# Designing a minibinder against N-acetylmannosamine kinase

The target is N-acetylmannosamine kinase, a sugar kinase of sialic acid metabolism. Its site centres on a helix running from A176 to M191, with a hydrophobic middle (L179, A180, V183, L184) and a polar loop just before it (Q171, R172, D174 in the sequence below).

Target sequence: MNNVKAAALLAVQLRGLSVESGHFYLRISEGIGGALVQHGEVFTGHSWTAGEAGHLVVQPDGPRCSCGRRGCLEALVSQPAVKQQLAQRQPGLSWQNRDSAPRVVDEVMAQAGGYLGAALSQIMLLLNPATIIIDCPWNASEVFCKAVRTTAHGNALAFTAAHTLLHFPEQRIDPANGLALAVLEQSEQRMI

Starting binder: SFFFKSKEDMRNALIEAIEKLREYLRRVENGDDDDEDDEDRAARARRTRSLLRALYRRLRRLEQ

Predicted starting complex, target first:
């Protein structure tokens, strides 16, 4: 089972979300992954590559992505991308020492939230999920979360935006924990 | 979303999950570069240990 897929199942379970609805899980870490969960299962698409949200283009003339394209969400708001942006604004600045330069950090957070919100509006339009779970290192930043919500809702159709809820978990969702829960659940339900 | 075809497959899946959780727990306890504070790290460690205990219990029941 893919680590992002396992984390998606855990995220839906931890929040007690309805299995009758579709839920999109997005994880920002070294890269950016996503998964649609419906009826307790992950949608994989034809080639098992559904949910590649990190390669949505949000800035066509933007930085080069490792995938060979420009302006992918991953090139703008992955952990390495934001780490570099913080260090470029102030040498030695990181998310961990964000209190040392709160205004500079807020500027980077607002920009990152804007890029993520633009990608989420596309996900809302295409998938119309009941929820999007945003598992991101910077969820403690109100500036980041506000920028995400403002841009996602501002760029989406009003009806679609009104019916998709954005959740920002306070704690990161561990893919290893997700795998463990999936294995426990499966082994408990079926012994052949 | 997956089915175990045999008790052996289930055992191997449990062992793999245990190994991955043990590796993850070591990284959490060593304070790796996850951008999370100490409160959050402690909570993650507690959840991971709870899952490990559940996995070990299931593995023992399977081996009866």

The 64-residue binder has an N-terminal loop and two helices joined by an acidic loop. Every structure and outcome here is computed, and nothing is measured at the bench. Each variant changes the incumbent, the best design so far, and is compared with it.

## The helices and their flanking loops

Problem: What does L14I/R44N, one change in each helix, do?

Solution: Predicted affinity increases, and this variant becomes the incumbent. The binder's I14 rests on the target's V183 as leucine did, while position 44 has no steady partner before or after. The binder's R58 gains the target's L184, but neither change can be credited alone.

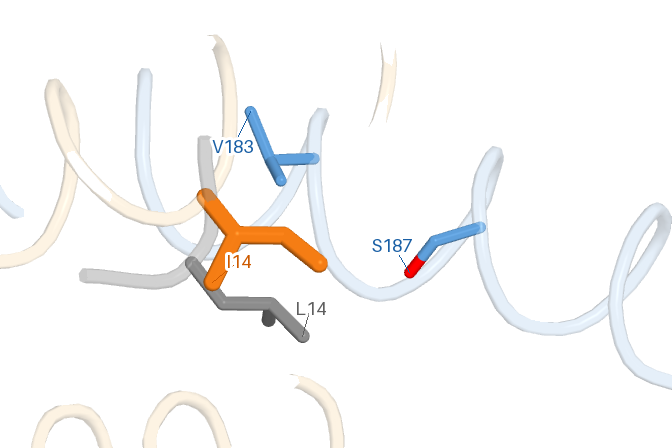
L14I beside the target's V183 and S187, with the old side chain gray, the new one orange and target residues blue. Here and below, any dashes link polar atoms that lie close in one sampled model; the discussion ignores those that don't recur across predictions.

Problem: How does F3T/A17M, in the N-terminal loop and first helix, fare?

Solution: It scores below the incumbent, and no reliable pose emerges. The binder's F3 only grazes the target, whereas A17 lies against the target's L179, where methionine may be too bulky.

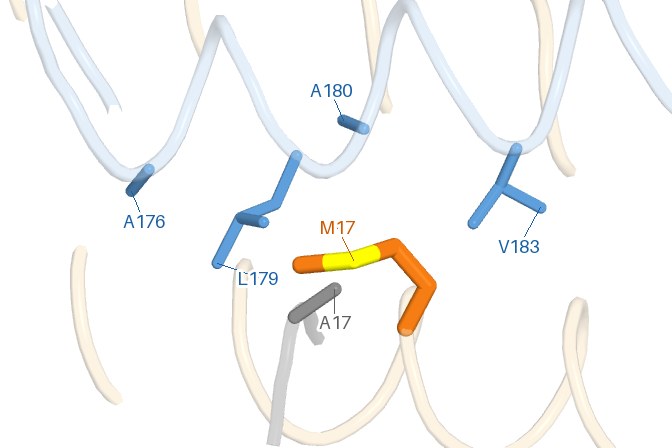
A17M with the target's A176, L179, A180 and V183.

Problem: What about F4L alone, in the N-terminal loop?

Solution: The change is predicted to be neutral and is not kept. Leucine covers the target's Q186 and S187 as phenylalanine did, so the ring seems dispensable. A backbone hydrogen bond to the target's R190 now comes from the binder's K5 instead of position 4.

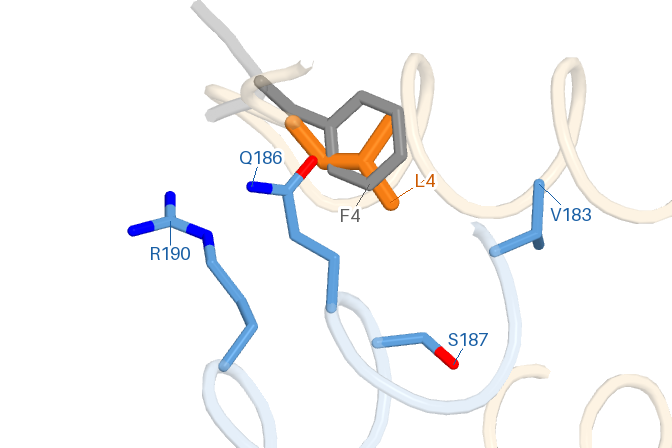
F4L with the target's V183, Q186, S187 and R190.

Problem: What happens with D34L, between the helices?

Solution: It is expected to help and is carried forward. Aspartate only brushed the target's Q96, and leucine has no lasting contact. The binder's D40 gains a hydrogen bond to the backbone of the target's R172. Removing one charge from this acidic loop may let it settle differently.

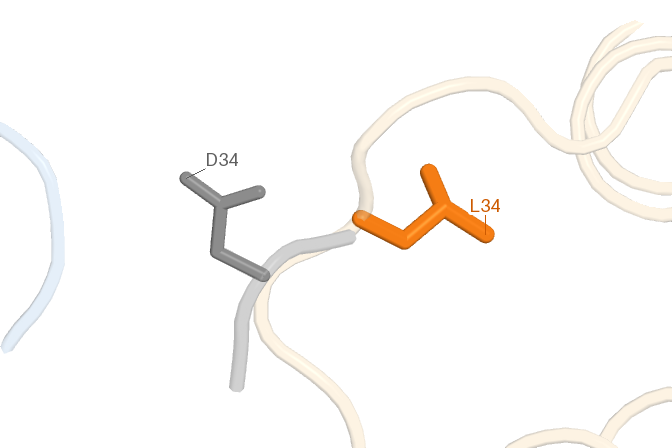
D34L, with the old binder laid onto the new pose and no target residue close enough to draw.

Problem: Where does F3E/A13G/Y24S/R47I, spanning the N-terminal loop and both helices, lead?

Solution: It scores above the incumbent and replaces it. The binder's S24 hydrogen-bonds to the target's D174, which tyrosine merely leaned on. Its I47 gives up arginine's hydrogen bond to the target's N177 but lies against that residue and the target's L14. The binder's E3 and G13 make only glancing contact. The new hydrogen bond and nonpolar contact are both plausible contributors.

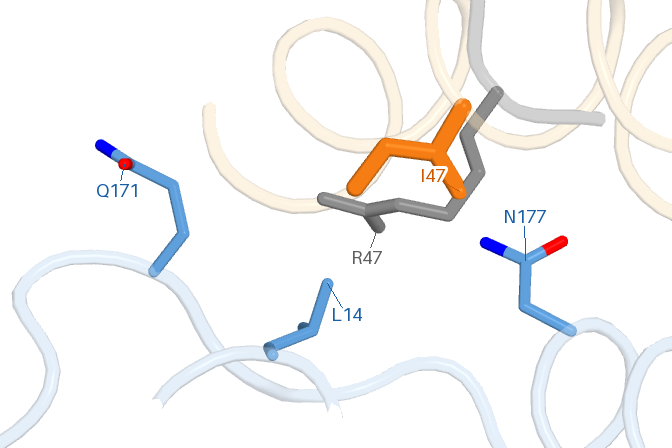
R47I with the target's L14, Q171 and N177.

## The face of the target helix

Problem: What comes of F4V/G13L/I14K/L51E, in the N-terminal loop and both helices?

Solution: Predicted affinity decreases sharply, and the pose becomes uncertain. In the incumbent, the binder's I14 covers the target's V183, and L51 covers the target's N177 and A180. Burying charges there is probably costly, though the other two changes may contribute.

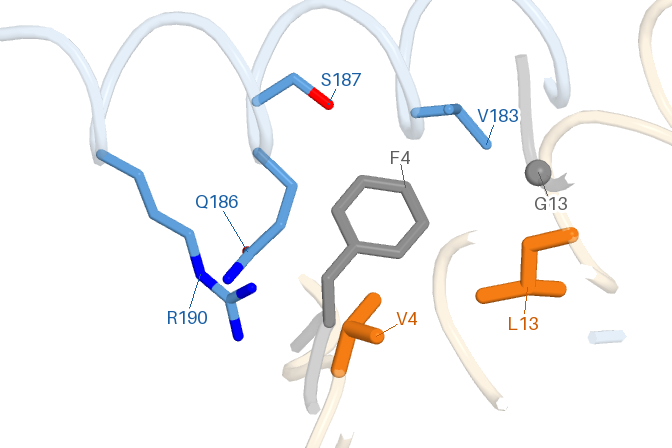
F4V and G13L with the target's V183, Q186, S187 and R190.

Problem: How does E3A/I14T/S24Q/L55V, across the same segments, compare?

Solution: It scores far below the incumbent, without a dependable pose. Threonine offers the target's V183 less nonpolar surface, glutamine may not reproduce serine's bond to the target's D174, and valine shortens the side chain facing the target's L184. This variant cannot separate those effects.

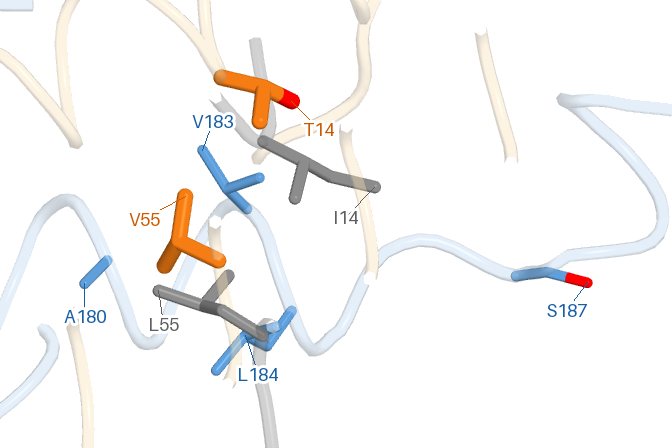
L55V and I14T with the target's A180, V183, L184 and S187.

Problem: What does F2Y/D40F/R41Q/L55K, mostly in the second helix, bring?

Solution: It is predicted to be strongly deleterious, and its placement is unresolved. A lysine where the binder's L55 meets the target's L184 is one suspect. Phenylalanine at 40 might also crowd the target's loop around R172.

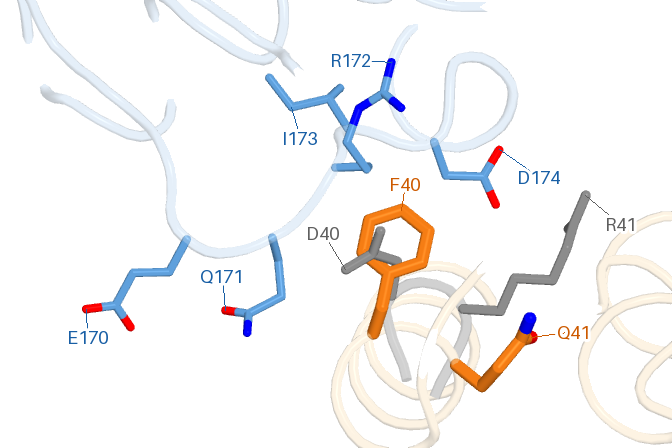
D40F and R41Q near the target's E170 to D174, with the variant laid onto the earlier design's pose.

Problem: And L21F/S24A/T48K/A54E, two changes in each helix?

Solution: This set is expected to hurt badly. The binder's K48 keeps threonine's hydrogen bond to the target's N177 and adds a salt bridge to its D174, but A24 loses serine's bond to that aspartate. The binder's F21 puts more bulk against the target's A176 and A180, and E54 sets a charge against its L184. Together these apparently outweigh any benefit of the salt bridge.

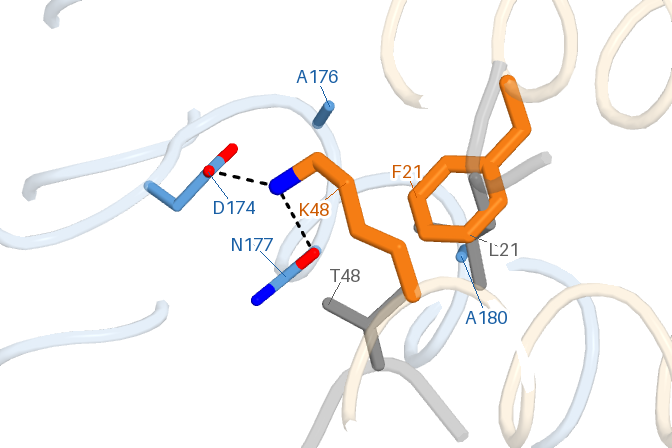
L21F and T48K with the target's D174, A176, N177 and A180.

Problem: What does L55V, in the second helix, do by itself?

Solution: Predicted affinity is about the same, and the incumbent stays. Valine still reaches the target's L184, so a smaller hydrophobe seems sufficient. This change alone does not account for the poor showing of E3A/I14T/S24Q/L55V.

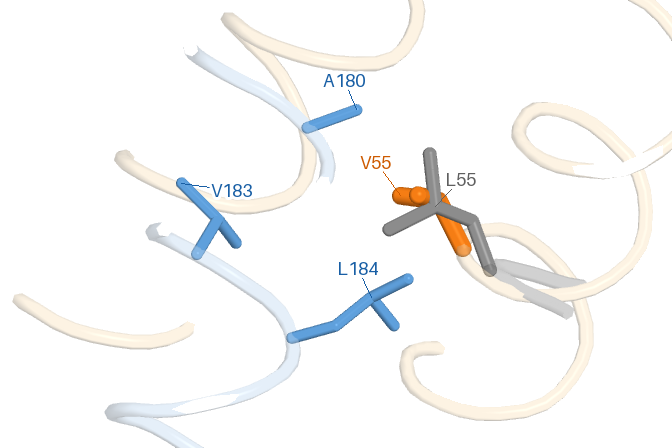
L55V with the target's A180, V183 and L184.

## The two ends of the site

Problem: How does F2I/E16D/L51S/L62V, spread along the chain, perform?

Solution: It scores below the incumbent. The binder's I2 adds the target's M1 and A182 to phenylalanine's contacts, V62 still meets the target's M191, and D16 skims its L179. The binder's S51 hydrogen-bonds to the target's N177 but no longer covers A180, and that lost packing may be the cost.

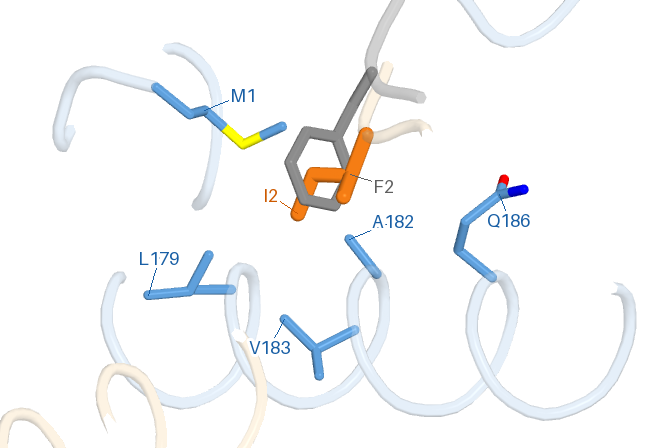
F2I with the target's M1, L179, A182, V183 and Q186.

Problem: What follows from F2I/L21A/D35F/N44T, which alters both loops and both helices?

Solution: Predicted affinity decreases. The binder's I2 shifts to the target's M1 and A182, A21 gives up most of leucine's packing, and F35 finds no stable partner. Its T44 touches the target's D174 but loses the hydrogen bond that asparagine now makes to the backbone of the target's R172.

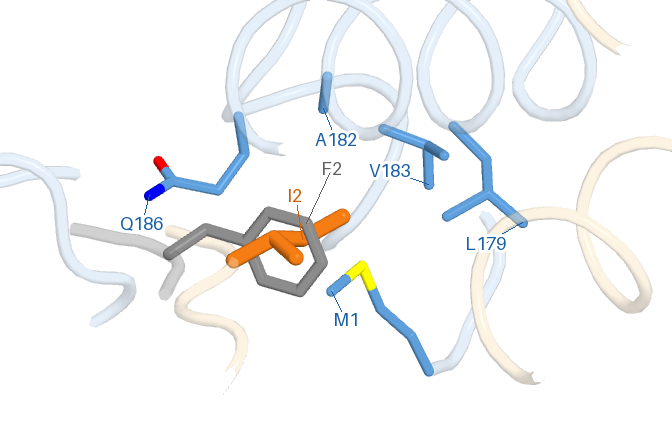
F2I with the target's M1, L179, A182, V183 and Q186, the old binder laid onto the new pose.

Problem: What about I14L/S24H/E36V/N44R, which restores two starting residues?

Solution: It is predicted to be neutral and is set aside. The binder's L14 still covers the target's V183, H24 preserves the hydrogen bond to its D174, and position 36 stays unengaged. The binder's R44 trades the backbone bond for a salt bridge to the target's D174, perhaps an even exchange.

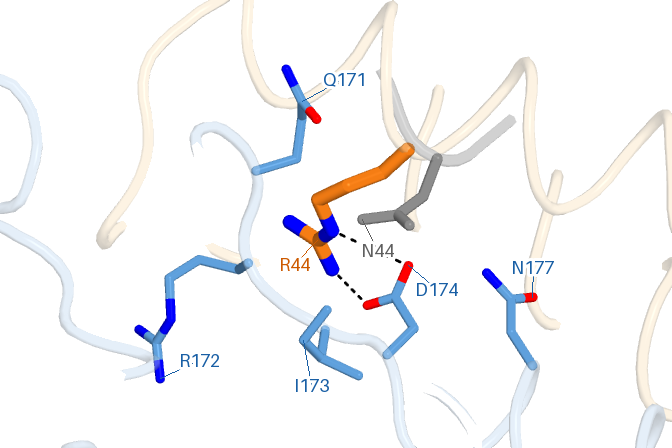
N44R with the target's Q171, R172, D174 and N177.

Problem: How does F2I/L21A/D33E/D40S, again in both loops and both helices, compare?

Solution: Predicted affinity increases, making this the incumbent. The binder's I2 touches the target's M1, A182, V183 and Q186, while A21 again makes little contact and E33 has no steady partner. Its S40 hydrogen-bonds to the backbone of the target's R172, which aspartate only grazed. F2I/L21A also appears in a lower-scoring variant, so its companions seem decisive, plausibly by adding S40 and retaining N44 and D35.

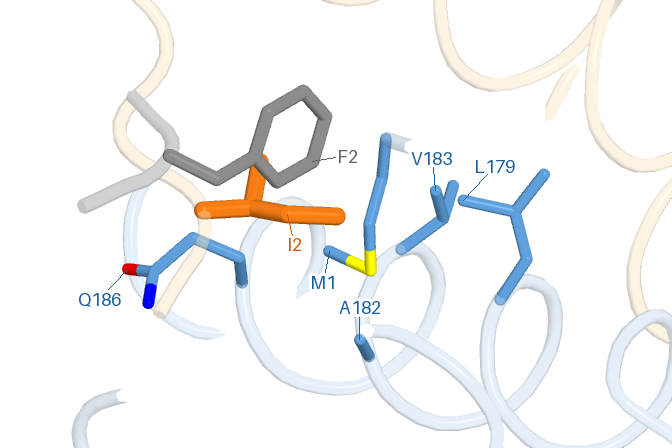
F2I with the target's M1, L179, A182, V183 and Q186.

Problem: What is the effect of E16D/N44D/I47V/R61W, all within the helices?

Solution: It is expected to hurt. The binder's D44 loses the bond to the target's R172 backbone, as expected of a side chain lacking asparagine's amide donor. Its W61 still meets the target's M191 but forfeits arginine's salt bridge to E188. The shorter D16 pulls back from the target's L179, while position 47 remains marginal.

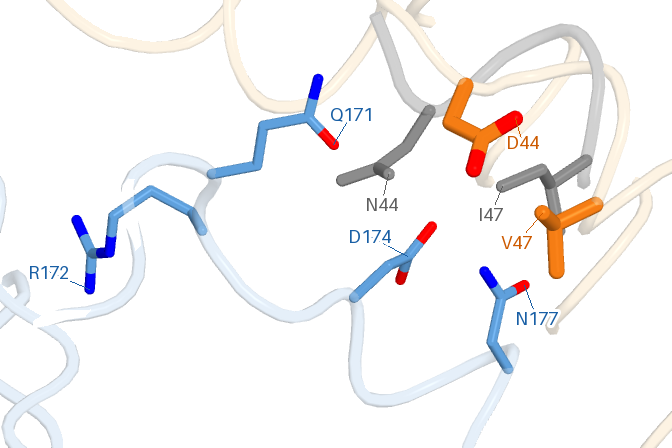
N44D and I47V with the target's Q171, R172, D174 and N177.

Problem: What does E39A, early in the second helix, do alone?

Solution: It scores below the incumbent. Glutamate only skims the target's Q171, so direct contact explains little. The binder's D37 loses its hydrogen bond to the target's Q79, suggesting that E39 helps position this stretch.

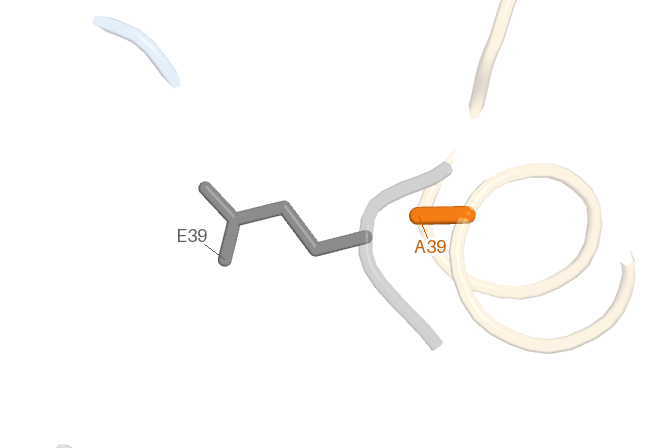
E39A, with no target residue close enough to draw.

Problem: How does I2V/S6Y/S24N/A54I, in the N-terminal loop and both helices, fare?

Solution: Predicted affinity decreases steeply, with no trustworthy pose. Valine may underfill the spot by the target's M1 and A182, asparagine may misplace the bond to its D174, and isoleucine may crowd its L184. Tyrosine replaces a serine that scarcely reaches the target's R190. No single cause stands out.

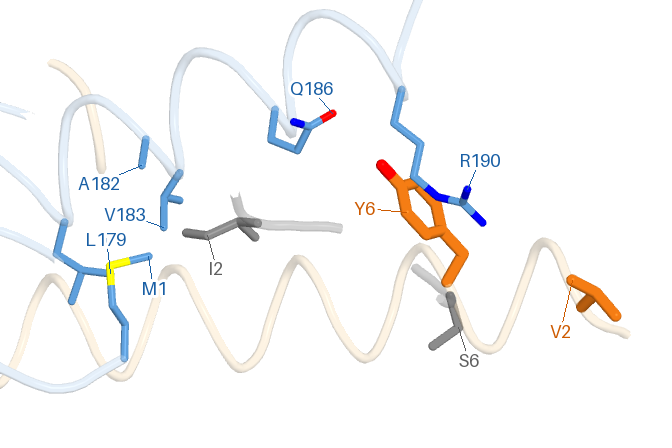
I2V and S6Y with the target's M1, A182, V183, Q186 and R190, the variant laid onto the earlier design's pose.

## The whole interface

The best design carries F2I/F3E/A13G/L14I/L21A/Y24S/D33E/D34L/D40S/R44N/R47I. It scores far above the start and has a confidently predicted interface.

Final binder: SIEFKSKEDMRNGIIEAIEKARESLRRVENGDELDEDDESRAANARITRSLLRALYRRLRRLEQ

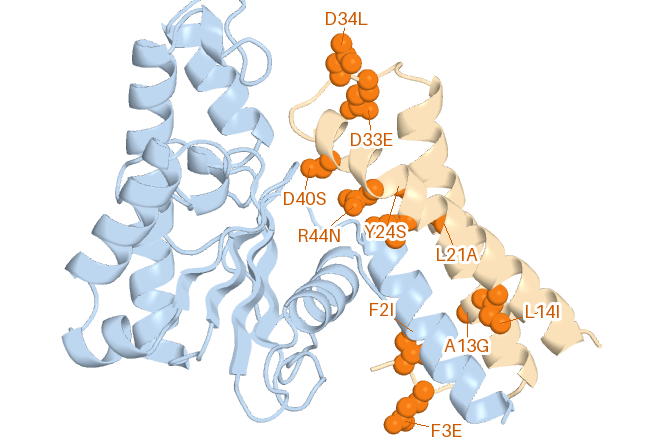
The final complex, with the target pale blue, the binder pale orange and side chains that differ from the start as orange spheres.

The predictions favor nonpolar cover along the target helix. That means isoleucine or leucine at binder position 14 against the target's V183, leucine at 51 over its A180, and leucine or valine at 55 against its L184. Alanines at binder positions 17 and 54 sit close to the same helix. Hydrophobes at 2, 4, 10 and 62 cover its far end, around the target's Q186, S187 and M191.

At the edges, the predictions favor polar partners. The binder's S24 bonds to the target's D174, with histidine a possible alternative, and T48 bonds to the target's N177. The binder's S40 and N44 engage the backbone of the target's R172, while R58 and R61 pair with the target's E188. The binder's E39 is worth keeping despite its scant contact.

The changes to avoid are charged or polar residues at binder positions 14, 51 and 55, extra bulk at 17 and 54, and residues at 24 or 44 that give up their polar contact with the target's loop. These warnings come from variants with several changes, so each remains an inference.